# A nanobody interface on a DNA-binding response regulator

The surface covered by this nanobody joins a helix bearing tyrosine, histidine and arginine side chains to a nearby loop with exposed backbone and hydrophobic neighbours. It belongs to a DNA-binding response regulator from an Alphaproteobacteria bacterium, and the sequence used may represent only part of that protein.

Target sequence: MNNKVKKMRVLIIDQFDICREGMKAILLQMDEGCEFLEADTIEDGAALAASLDLDLIIIDLDVPEIGSIGMLHKIETSGLKDNIVLFSTLEDYAVMHKAYRMGISAFIAERTKKEITISVFQIVLAGGKYFSPEVISGIPYFESQSSTSRFLVTTEEAPILSKRQFDVLRLLAEGKPNKVIARELNIATGTVKVHIAGILKSLKATNRTQAVSIANHINIL

Starting nanobody (VHH) sequence: QVKLEESGGGLVQAGGSLRLSCAASGSISSINFIGWFRQAPGKEREFVADILWSGDITYYADSVKGRFTIYRDNYKNTVYLQMNSLKPEDTAVYYCNAVVGVIILEYWGQGTQVTVSS

Structure prediction before any mutation:
């Protein structure tokens, strides 16, 4: 791929300057030429975005005086429509469900490791969607004051798998041997082996059984 | 992979009722939520209702609240959409949709036609 790819342009909406600086540092590791737009509020961010094409819009959902549902409402009525990535601490299913149905591209827990965060941005830029494991687990979490509080401890990286690698992984999880996988996907057995090697690398697995176990644990199956 | 099989569509008079069914099979433990979309001729597919796979939490589009009820039969891995007080504007192909995994994949049924005559 040649070096003429257009620079990534990102809008960061976060009320705290130091948090925006942290996010810029992460994005610069992905793309040294990344251009940043910054806003404290949804309204100011939307005004900036109205005249521009953006690759990512990164929003901190934790604004105590407004709350997560209130923030989603502001986003929904704002006209923001590029790839939106939300950061938050702990959300209940109503918040995460609304975010998904609004067309939000990703929801990332704020305690997520930098390397996983970068992987999620890459997924979103490739047209994928990522929602944190607590939404996928089906267990309700309440973010309210003292009624219920549960923190998802995450040490797992969010892997990047190609569409074909995911197709192979899914069939591995069904227990199918390489020849069967090759036949079902209409590809050579040698090609299946190459995809498996890529899957092992991406999941940091030592064998196919461990890869399936890891994939189930992080709910990408 | 998740497979969705829909049934229950048909022709009904305005004010009438229908119940749609969606039987889920395959890797159903990885389903996050499952529900219904609809698409009328010449219109975009729109959300109708869904339910968290774990059970009792449901969501509805404003246009169907109070008239439609989504529920799950835990025994049969089947999701139902009870549609009451049907209006001609409810005429559409109804699709079952399952949202699966952390890196999100969506599965769709074949669609079932609902026609509400005036």
């Amino acid at each position: 791929m040649n070096n003429k790819v257009k620079k990534m342009r990102v809008l960061i909406i976060d009320q705290f300057d130091i948090c925006r600086e942290g996010m810029k540092a992460i994005l610069l590791q992905m793309d040294e030429g990344c251009e940043f737009l910054e806003a404290d509020t949804i309204e100011d961010g939307a005004a900036l975005a109205a005249s521009l094409d953006l690759d990512l819009i990164i929003i901190d959902l934790d604004v105590p005086e407004i709350g997560s549902i209130g923030m989603l409402h502001k986003i929904e009525t704002s006209g923001l429509k590029d790839n939106i990535v939300l950061f938050s601490t702990l959300e209940d299913y109503a918040v995460m469900h609304k975010a998904y149905r609004m067309g939000i591209s990703a929801f990332i827990a704020e305690r997520t490791k930098k390397e996983i965060t970068i992987s999620v941005f890459q997924i979103v830029l490739a047209g994928g969607k990522y929602f944190s494991p607590e939404v996928i687990s089906g267990i309700p979490y309440f973010e309210s004051q003292s009624s219920t509080s549960r923190f998802l401890v995450t040490t797992e990286e969010a892997p990047i798998l190609s569409k074909r690698q995911f197709d192979v992984l899914r069939l591995l999880a069904e227990g199918k041997p390489n020849k069967v996988i090759a036949r079902e996907l209409n590809i050579a057995t040698g090609t299946v082996k190459v995809h498996i090697a890529g899957i092992l690398k991406s999941l940091k697995a030592t064998n196919r059984t461990q890869a399936v176990s890891i994939a189930n644990h992080i709910n990408i199956l | 992979q998740v497979k969705l099989e829909e049934s229950g569509g048909g022709l009904v008079q305005a004010g009438g009722s229908l119940r749609l069914s969606c039987a889920a099979s395959g890797s159903i433990s990885s389903i996050n939520f499952i529900g219904w979309f609809r698409q009328a001729p010449g219109k975009e597919r729109e959300f109708v209702a869904d339910i968290l796979w774990s059970g009792d939490i449901t969501y509805y589009a404003d246009s169907v609240k109070g008239r439609f009820t989504i529920y799950r039969d835990n025994y049969k891995n089947t999701v139902y959409l009870q549609m009451n007080s049907l209006k001609p504007e409810d005429t559409a192909v109804y699709y079952c949709n399952a949202v699966v995994g952390v890196i999100i994949l969506e599965y769709w049924g074949q669609g079932t036609q609902v026609t509400v005559s005036s």

All structures and effects on binding described here are computed predictions, not laboratory measurements. Residues are numbered sequentially along each chain, without an antibody numbering scheme. Each design is made from the running best, initially the starting nanobody, and compared with it. A substitution is carried forward only where stated.

## CDR2 and CDR3 across the target surface

With Glu106Ile in CDR3, the design ranks far lower than the running best. The binder's glutamate hydrogen-bonds to target Tyr100, which an isoleucine side chain cannot do. The variant has no reliable modelled placement, so the lost bond is a plausible cause rather than a demonstrated one.

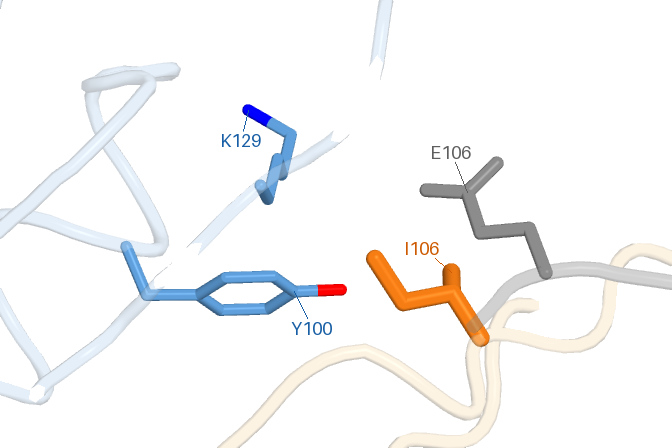
Glu106Ile near target Tyr100 and Lys129, with the old side chain gray, the new one orange and target residues blue, as in all close-ups. Each close-up shows one of several predicted models, with close polar atoms joined by dashes; the description keeps to bonds found in a majority of the models.

Tyr59Leu in CDR2 is predicted to weaken binding. The original ring rests against target His97, whereas the leucine design cannot be placed with confidence. A branched aliphatic group may be a poorer partner for histidine than a flat aromatic ring.

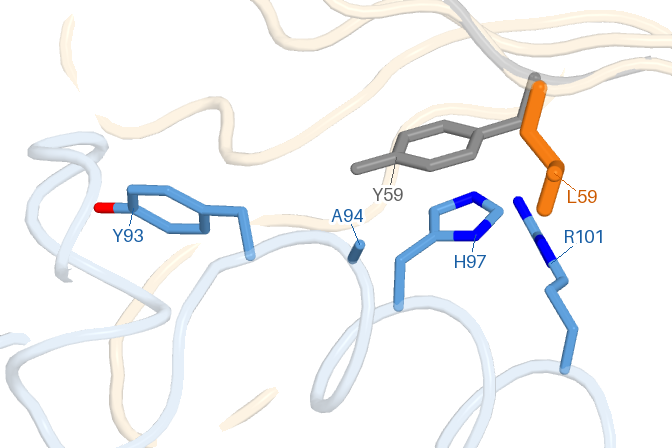
Tyr59Leu laid onto the earlier pose, with target Tyr93, Ala94, His97 and Arg101.

Tyr59Lys, at the same position, comes out far behind in the prediction. The ring that meets target His97 is again removed, and the binding mode is uncertain. Both replacements suggest a preference for aromatic packing, and lysine may also suffer from bringing positive charge toward the helix that carries target Arg101.

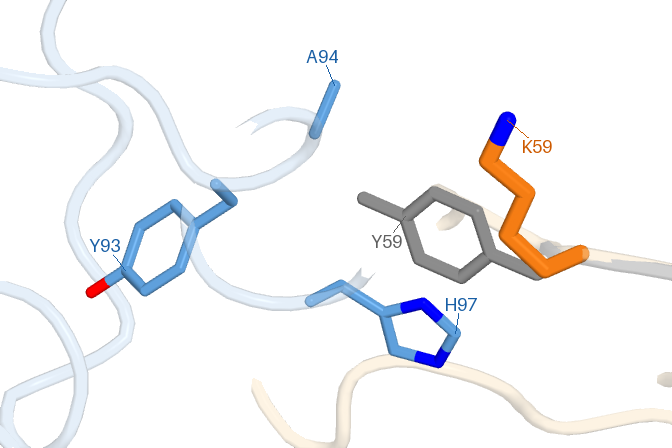
Tyr59Lys on the earlier pose, beside target Tyr93, Ala94 and His97.

The CDR3 substitution Ile103Pro greatly underperforms in silico. Isoleucine makes hydrophobic contact with target Ile123, and no dependable complex emerges with proline. The flanking binder residues, Val102 and Ile104, form backbone hydrogen bonds with target Phe131 and Lys129 respectively, so proline may distort a strand-like pairing.

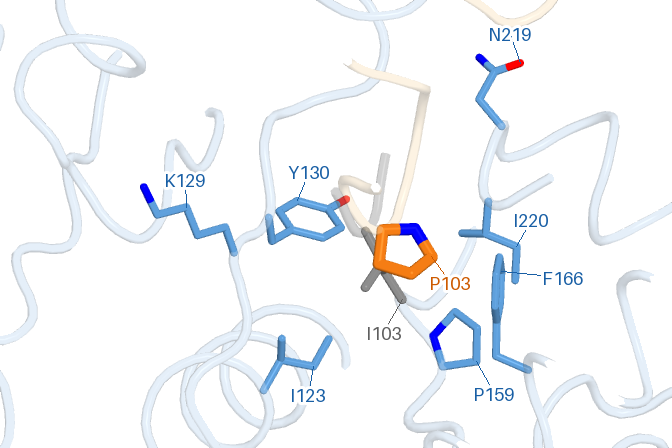
Ile103Pro on the earlier pose, among target residues including Ile123, Lys129 and Tyr130.

## The binder face opposite the target helix

Ile57Trp in CDR2 leaves predicted binding essentially unchanged. Isoleucine only grazes target Pro140, while tryptophan lies against target Tyr93, Ala94 and His97. The binder shifts, and its framework residue Phe47 also reaches target His97. These added contacts bring no evident net benefit.

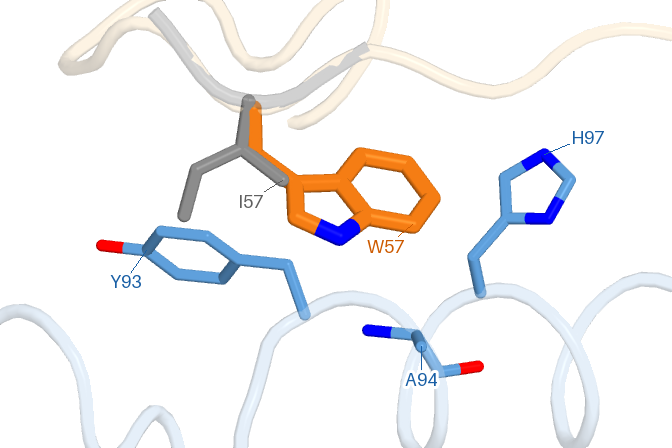
Ile57Trp in the new pose, with target Tyr93, Ala94 and His97.

Asn97Thr, at the base of CDR3, is expected to reduce affinity. The asparagine lightly brushes target Arg101, whereas threonine has no consistent target partner in a shifted complex. So marginal a contact does not readily explain the loss.

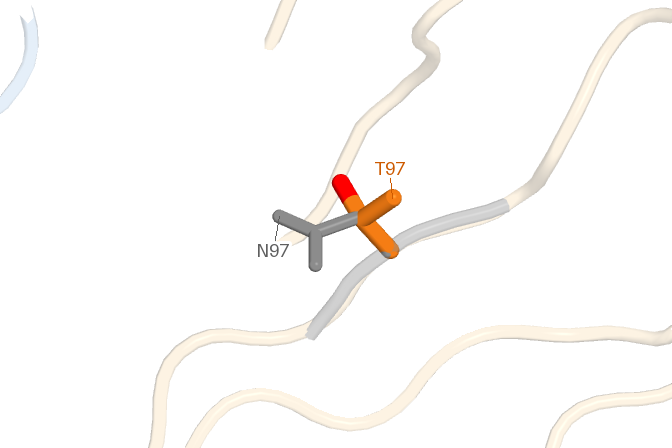
Asn97Thr in the new pose, with no target residue close enough to be drawn.

The design carrying Asp50Asn in CDR2 ranks far lower. The aspartate sits against target His97, hydrogen-bonds to it and forms a salt bridge with target Arg101. With asparagine, the binder's position is unresolved. Because the amide preserves size while removing charge, the result points to a need for the carboxylate.

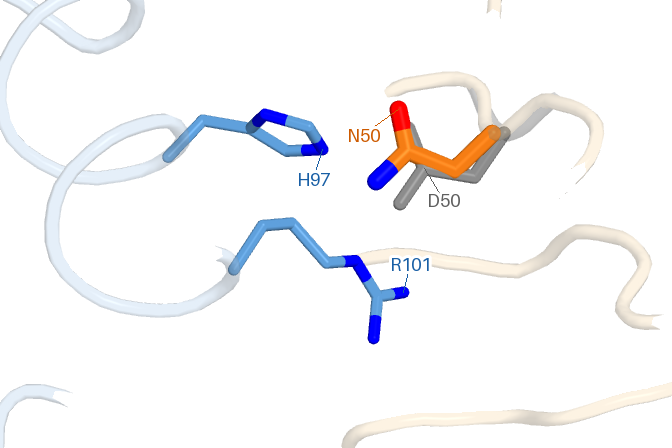
Asp50Asn on the earlier pose, facing target His97 and Arg101.

Leu52Ser in CDR2 comes out about level with the running best. Serine, like leucine, touches target Tyr93. That tyrosine also gains packing from binder Ile57 and a backbone-mediated hydrogen bond with binder Asn32, which may compensate for the smaller side chain.

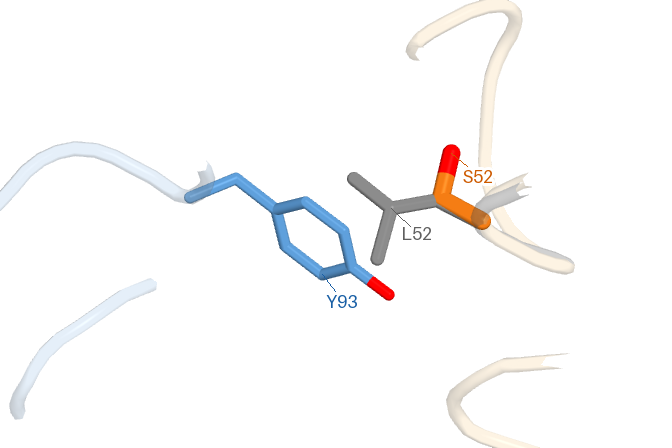
Leu52Ser in the new pose, next to target Tyr93.

## CDR1 between the helix and target Ile136

Phe33Val is predicted to weaken binding sharply. The binder's phenylalanine spans target His97 and Tyr100, and the valine design yields no trustworthy arrangement. Valine is probably too short to cover these rings in the same way.

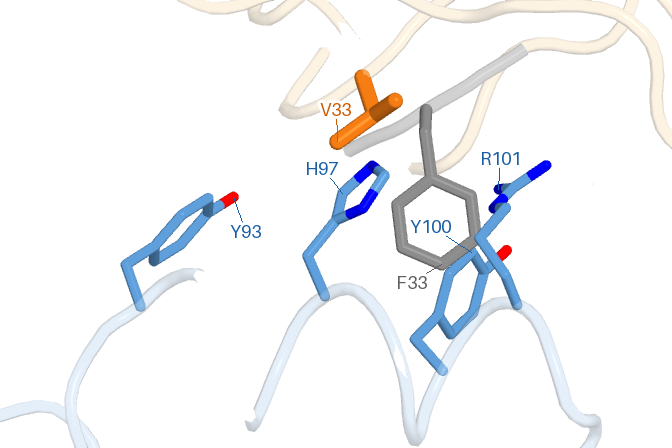
Phe33Val with target Tyr93, His97, Tyr100 and Arg101.

Next door, Asn32Asp underperforms by a wide margin in silico. Asparagine lies against target Ile136, while the aspartate variant cannot be positioned reliably. The shape hardly changes, so the likely cost is placing a charge beside a hydrophobic side chain, where it would lose contact with water.

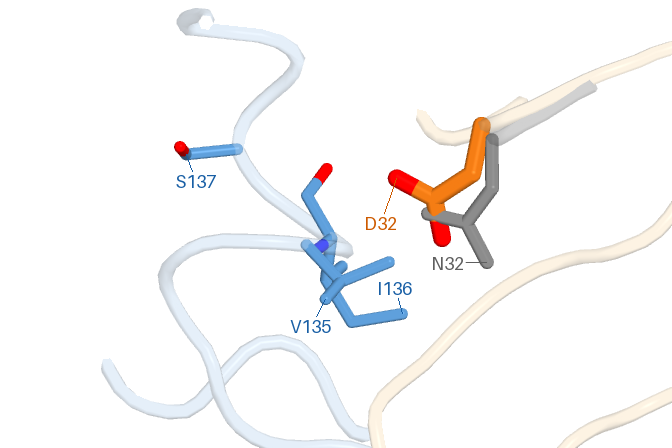
Asn32Asp on the earlier pose, near target Val135, Ile136 and Ser137.

With Phe33Tyr, the design comes out far behind in the prediction. The aromatic ring that meets target His97 and Tyr100 is retained, yet the complex becomes uncertain. The added hydroxyl may lack room or a polar partner. Together with valine, this suggests a site closely fitted to phenylalanine.

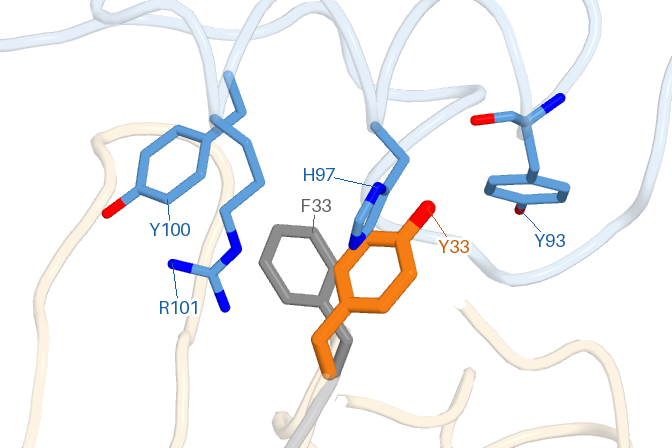
Phe33Tyr on the earlier pose, with target Tyr93, His97, Tyr100 and Arg101.

## Around the target segment from Lys129 to Gly138

Ile104Phe in CDR3 ranks lower than the running best. Isoleucine nestles among target Tyr100, Lys129 and Phe131, with a backbone hydrogen bond to Lys129. In a shifted pose, phenylalanine keeps the aromatic partners and reaches target Met96, but loses both the packing and the bond with Lys129. Binder Ile103 also leaves target Ile123, suggesting that the larger ring displaces this stretch of CDR3.

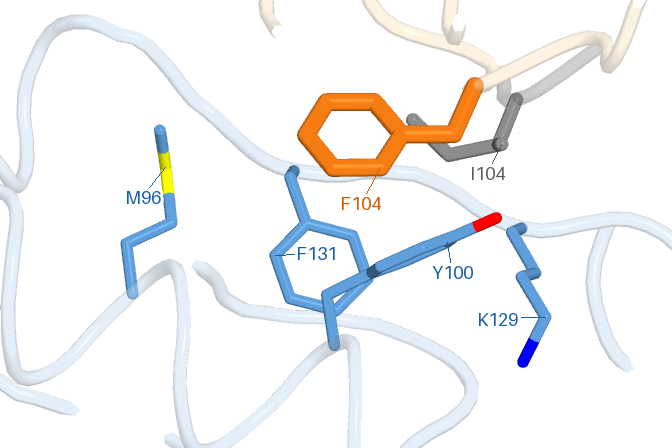
Ile104Phe in the new pose, with target Met96, Tyr100, Lys129 and Phe131.

Gly101Asn, also in CDR3, is expected to reduce affinity greatly. Glycine makes only glancing contact with target Ile136 and Asn219, and the variant has no convincing placement. The contacts explain little, although the loop may need glycine's small size or backbone freedom.

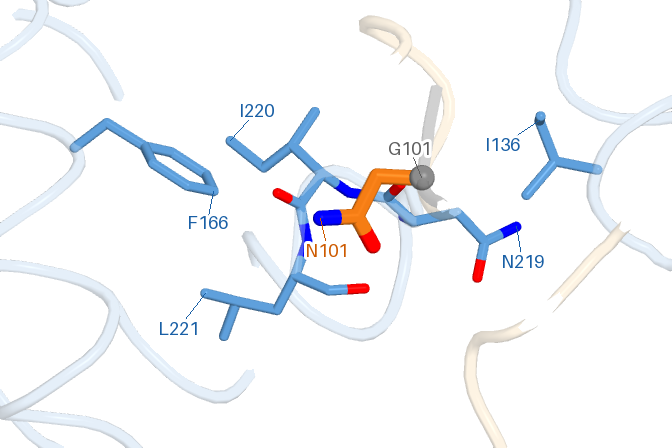
Gly101Asn on the earlier pose, near target residues including Ile136, Phe166 and Asn219.

The CDR2 substitution Leu52Arg outperforms the running best in silico and is carried forward. Arginine preserves the contact with target Tyr93 and extends to target Gly138, touching it and hydrogen-bonding to its backbone. The binder moves, bringing its Ile57 and Tyr59 against target Tyr93 as well. Either the longer reach or this repacking could contribute.

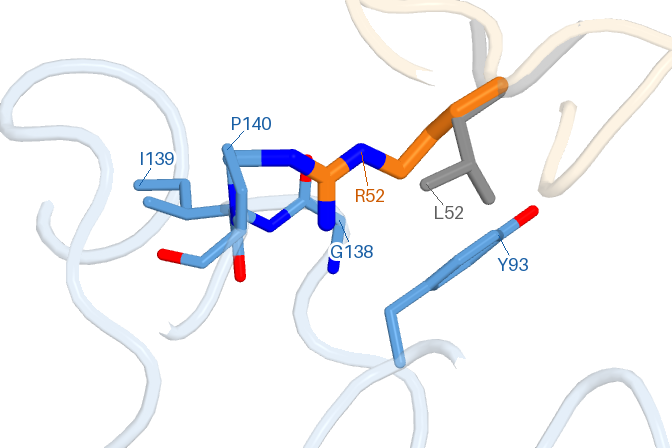
Leu52Arg in the new pose, with target Tyr93, Gly138, Ile139 and Pro140.

Ser54Pro, added to the Arg52 design, ranks far lower. Although the serine hydrogen-bonds to the backbone of target Gly138 in the starting complex, it has no persistent target contact in the running best, and proline makes none either. The pose changes, so altered CDR2 geometry is a more likely cause than a lost contact.

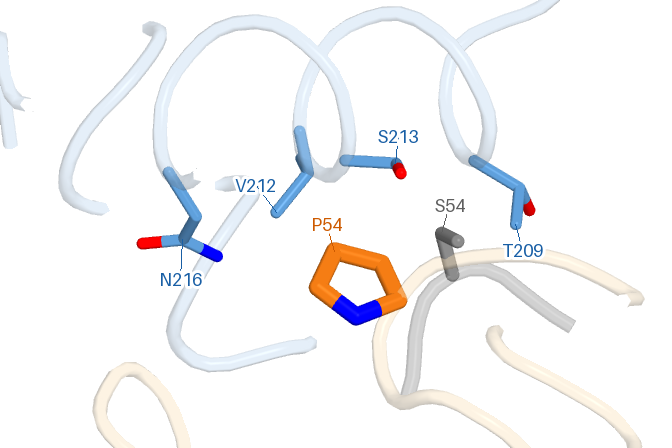
Ser54Pro in the new pose, with target Thr209, Val212, Ser213 and Asn216.

Arg52Asn makes no appreciable difference in the prediction, so arginine stays. In a repositioned complex, asparagine keeps the packing with target Tyr93 but gives up the interactions with target Gly138. This argues against the Gly138 hydrogen bond, or positive charge, as the sole source of arginine's advantage over leucine.

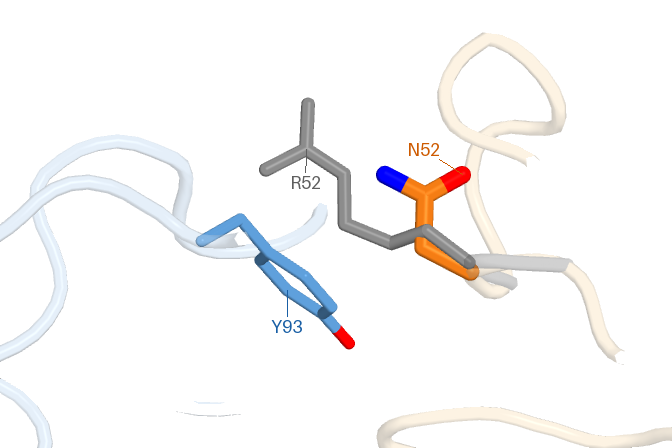
Arg52Asn in the new pose, beside target Tyr93.

Val102Phe in CDR3 is predicted to strengthen binding and joins Leu52Arg in the running best. Valine at this stage contacts target Tyr130 and Pro133, whereas phenylalanine meets target Pro133 and His217 as the binder shifts. The backbone hydrogen bond with target Phe131 survives. The larger ring probably covers more surface without disrupting that pairing.

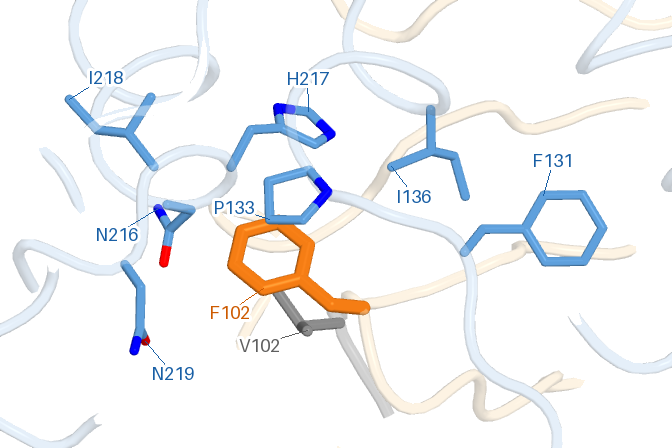
Val102Phe in the new pose, with target residues including Phe131, Pro133, Ile136 and His217.

With Leu105Val in CDR3, the design comes out ahead in the prediction, and the substitution is kept. Neither leucine nor valine engages the target consistently, so direct contacts do not account for the gain. The β-branched valine might favor an extended CDR3 backbone.

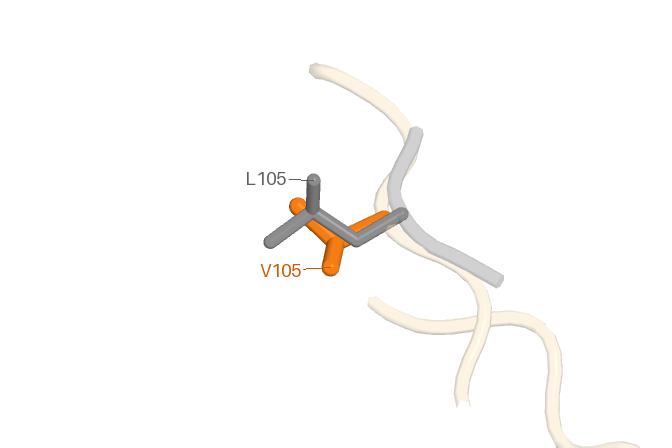
Leu105Val, with no target residue near enough to be drawn.

## The interface as a whole

The best design overall is Leu52Arg + Val102Phe + Leu105Val, which ranks far higher than the starting nanobody and has a confidently predicted interface. In this complex, binder Arg52 rests on target Tyr93 without the bond to target Gly138, and binder Phe102 lies against target Tyr130, Pro133 and Arg150.

Sequence of this design: QVKLEESGGGLVQAGGSLRLSCAASGSISSINFIGWFRQAPGKEREFVADIRWSGDITYYADSVKGRFTIYRDNYKNTVYLQMNSLKPEDTAVYYCNAVVGFIIVEYWGQGTQVTVSS

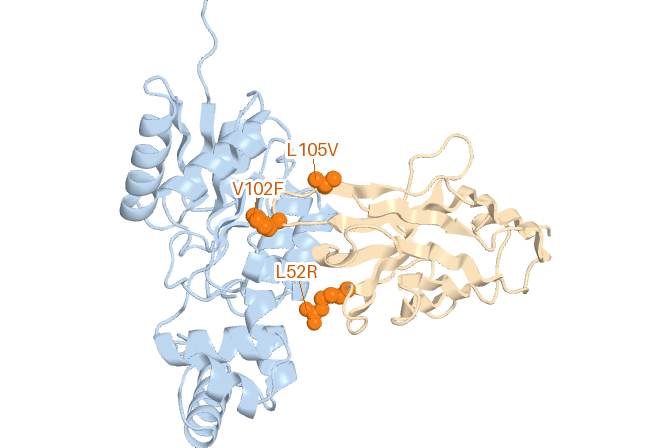
The whole final complex, with the target pale blue, the binder pale orange and the side chains that differ from the start as orange spheres.

Along the target helix, the predictions favor a carboxylate at binder position 50 for target His97 and Arg101, with framework Phe37 and Phe47 also against that arginine. They favor phenylalanine at binder position 33, an aromatic ring at 59, and a hydrogen-bonding glutamate at 106 for target Tyr100. Binder position 52, beside target Tyr93, is more permissive, with arginine and asparagine performing similarly.

Along the target loop, they favor a CDR3 that keeps its backbone pairing with target Lys129 and Phe131, carrying glycine at 101, phenylalanine at 102, isoleucines at 103 and 104, and valine at 105. The binder changes they disfavor include proline at 54 or 103, negative charge at 32, loss of charge at 50, valine or tyrosine at 33, threonine at 97 and a bulky ring at 104.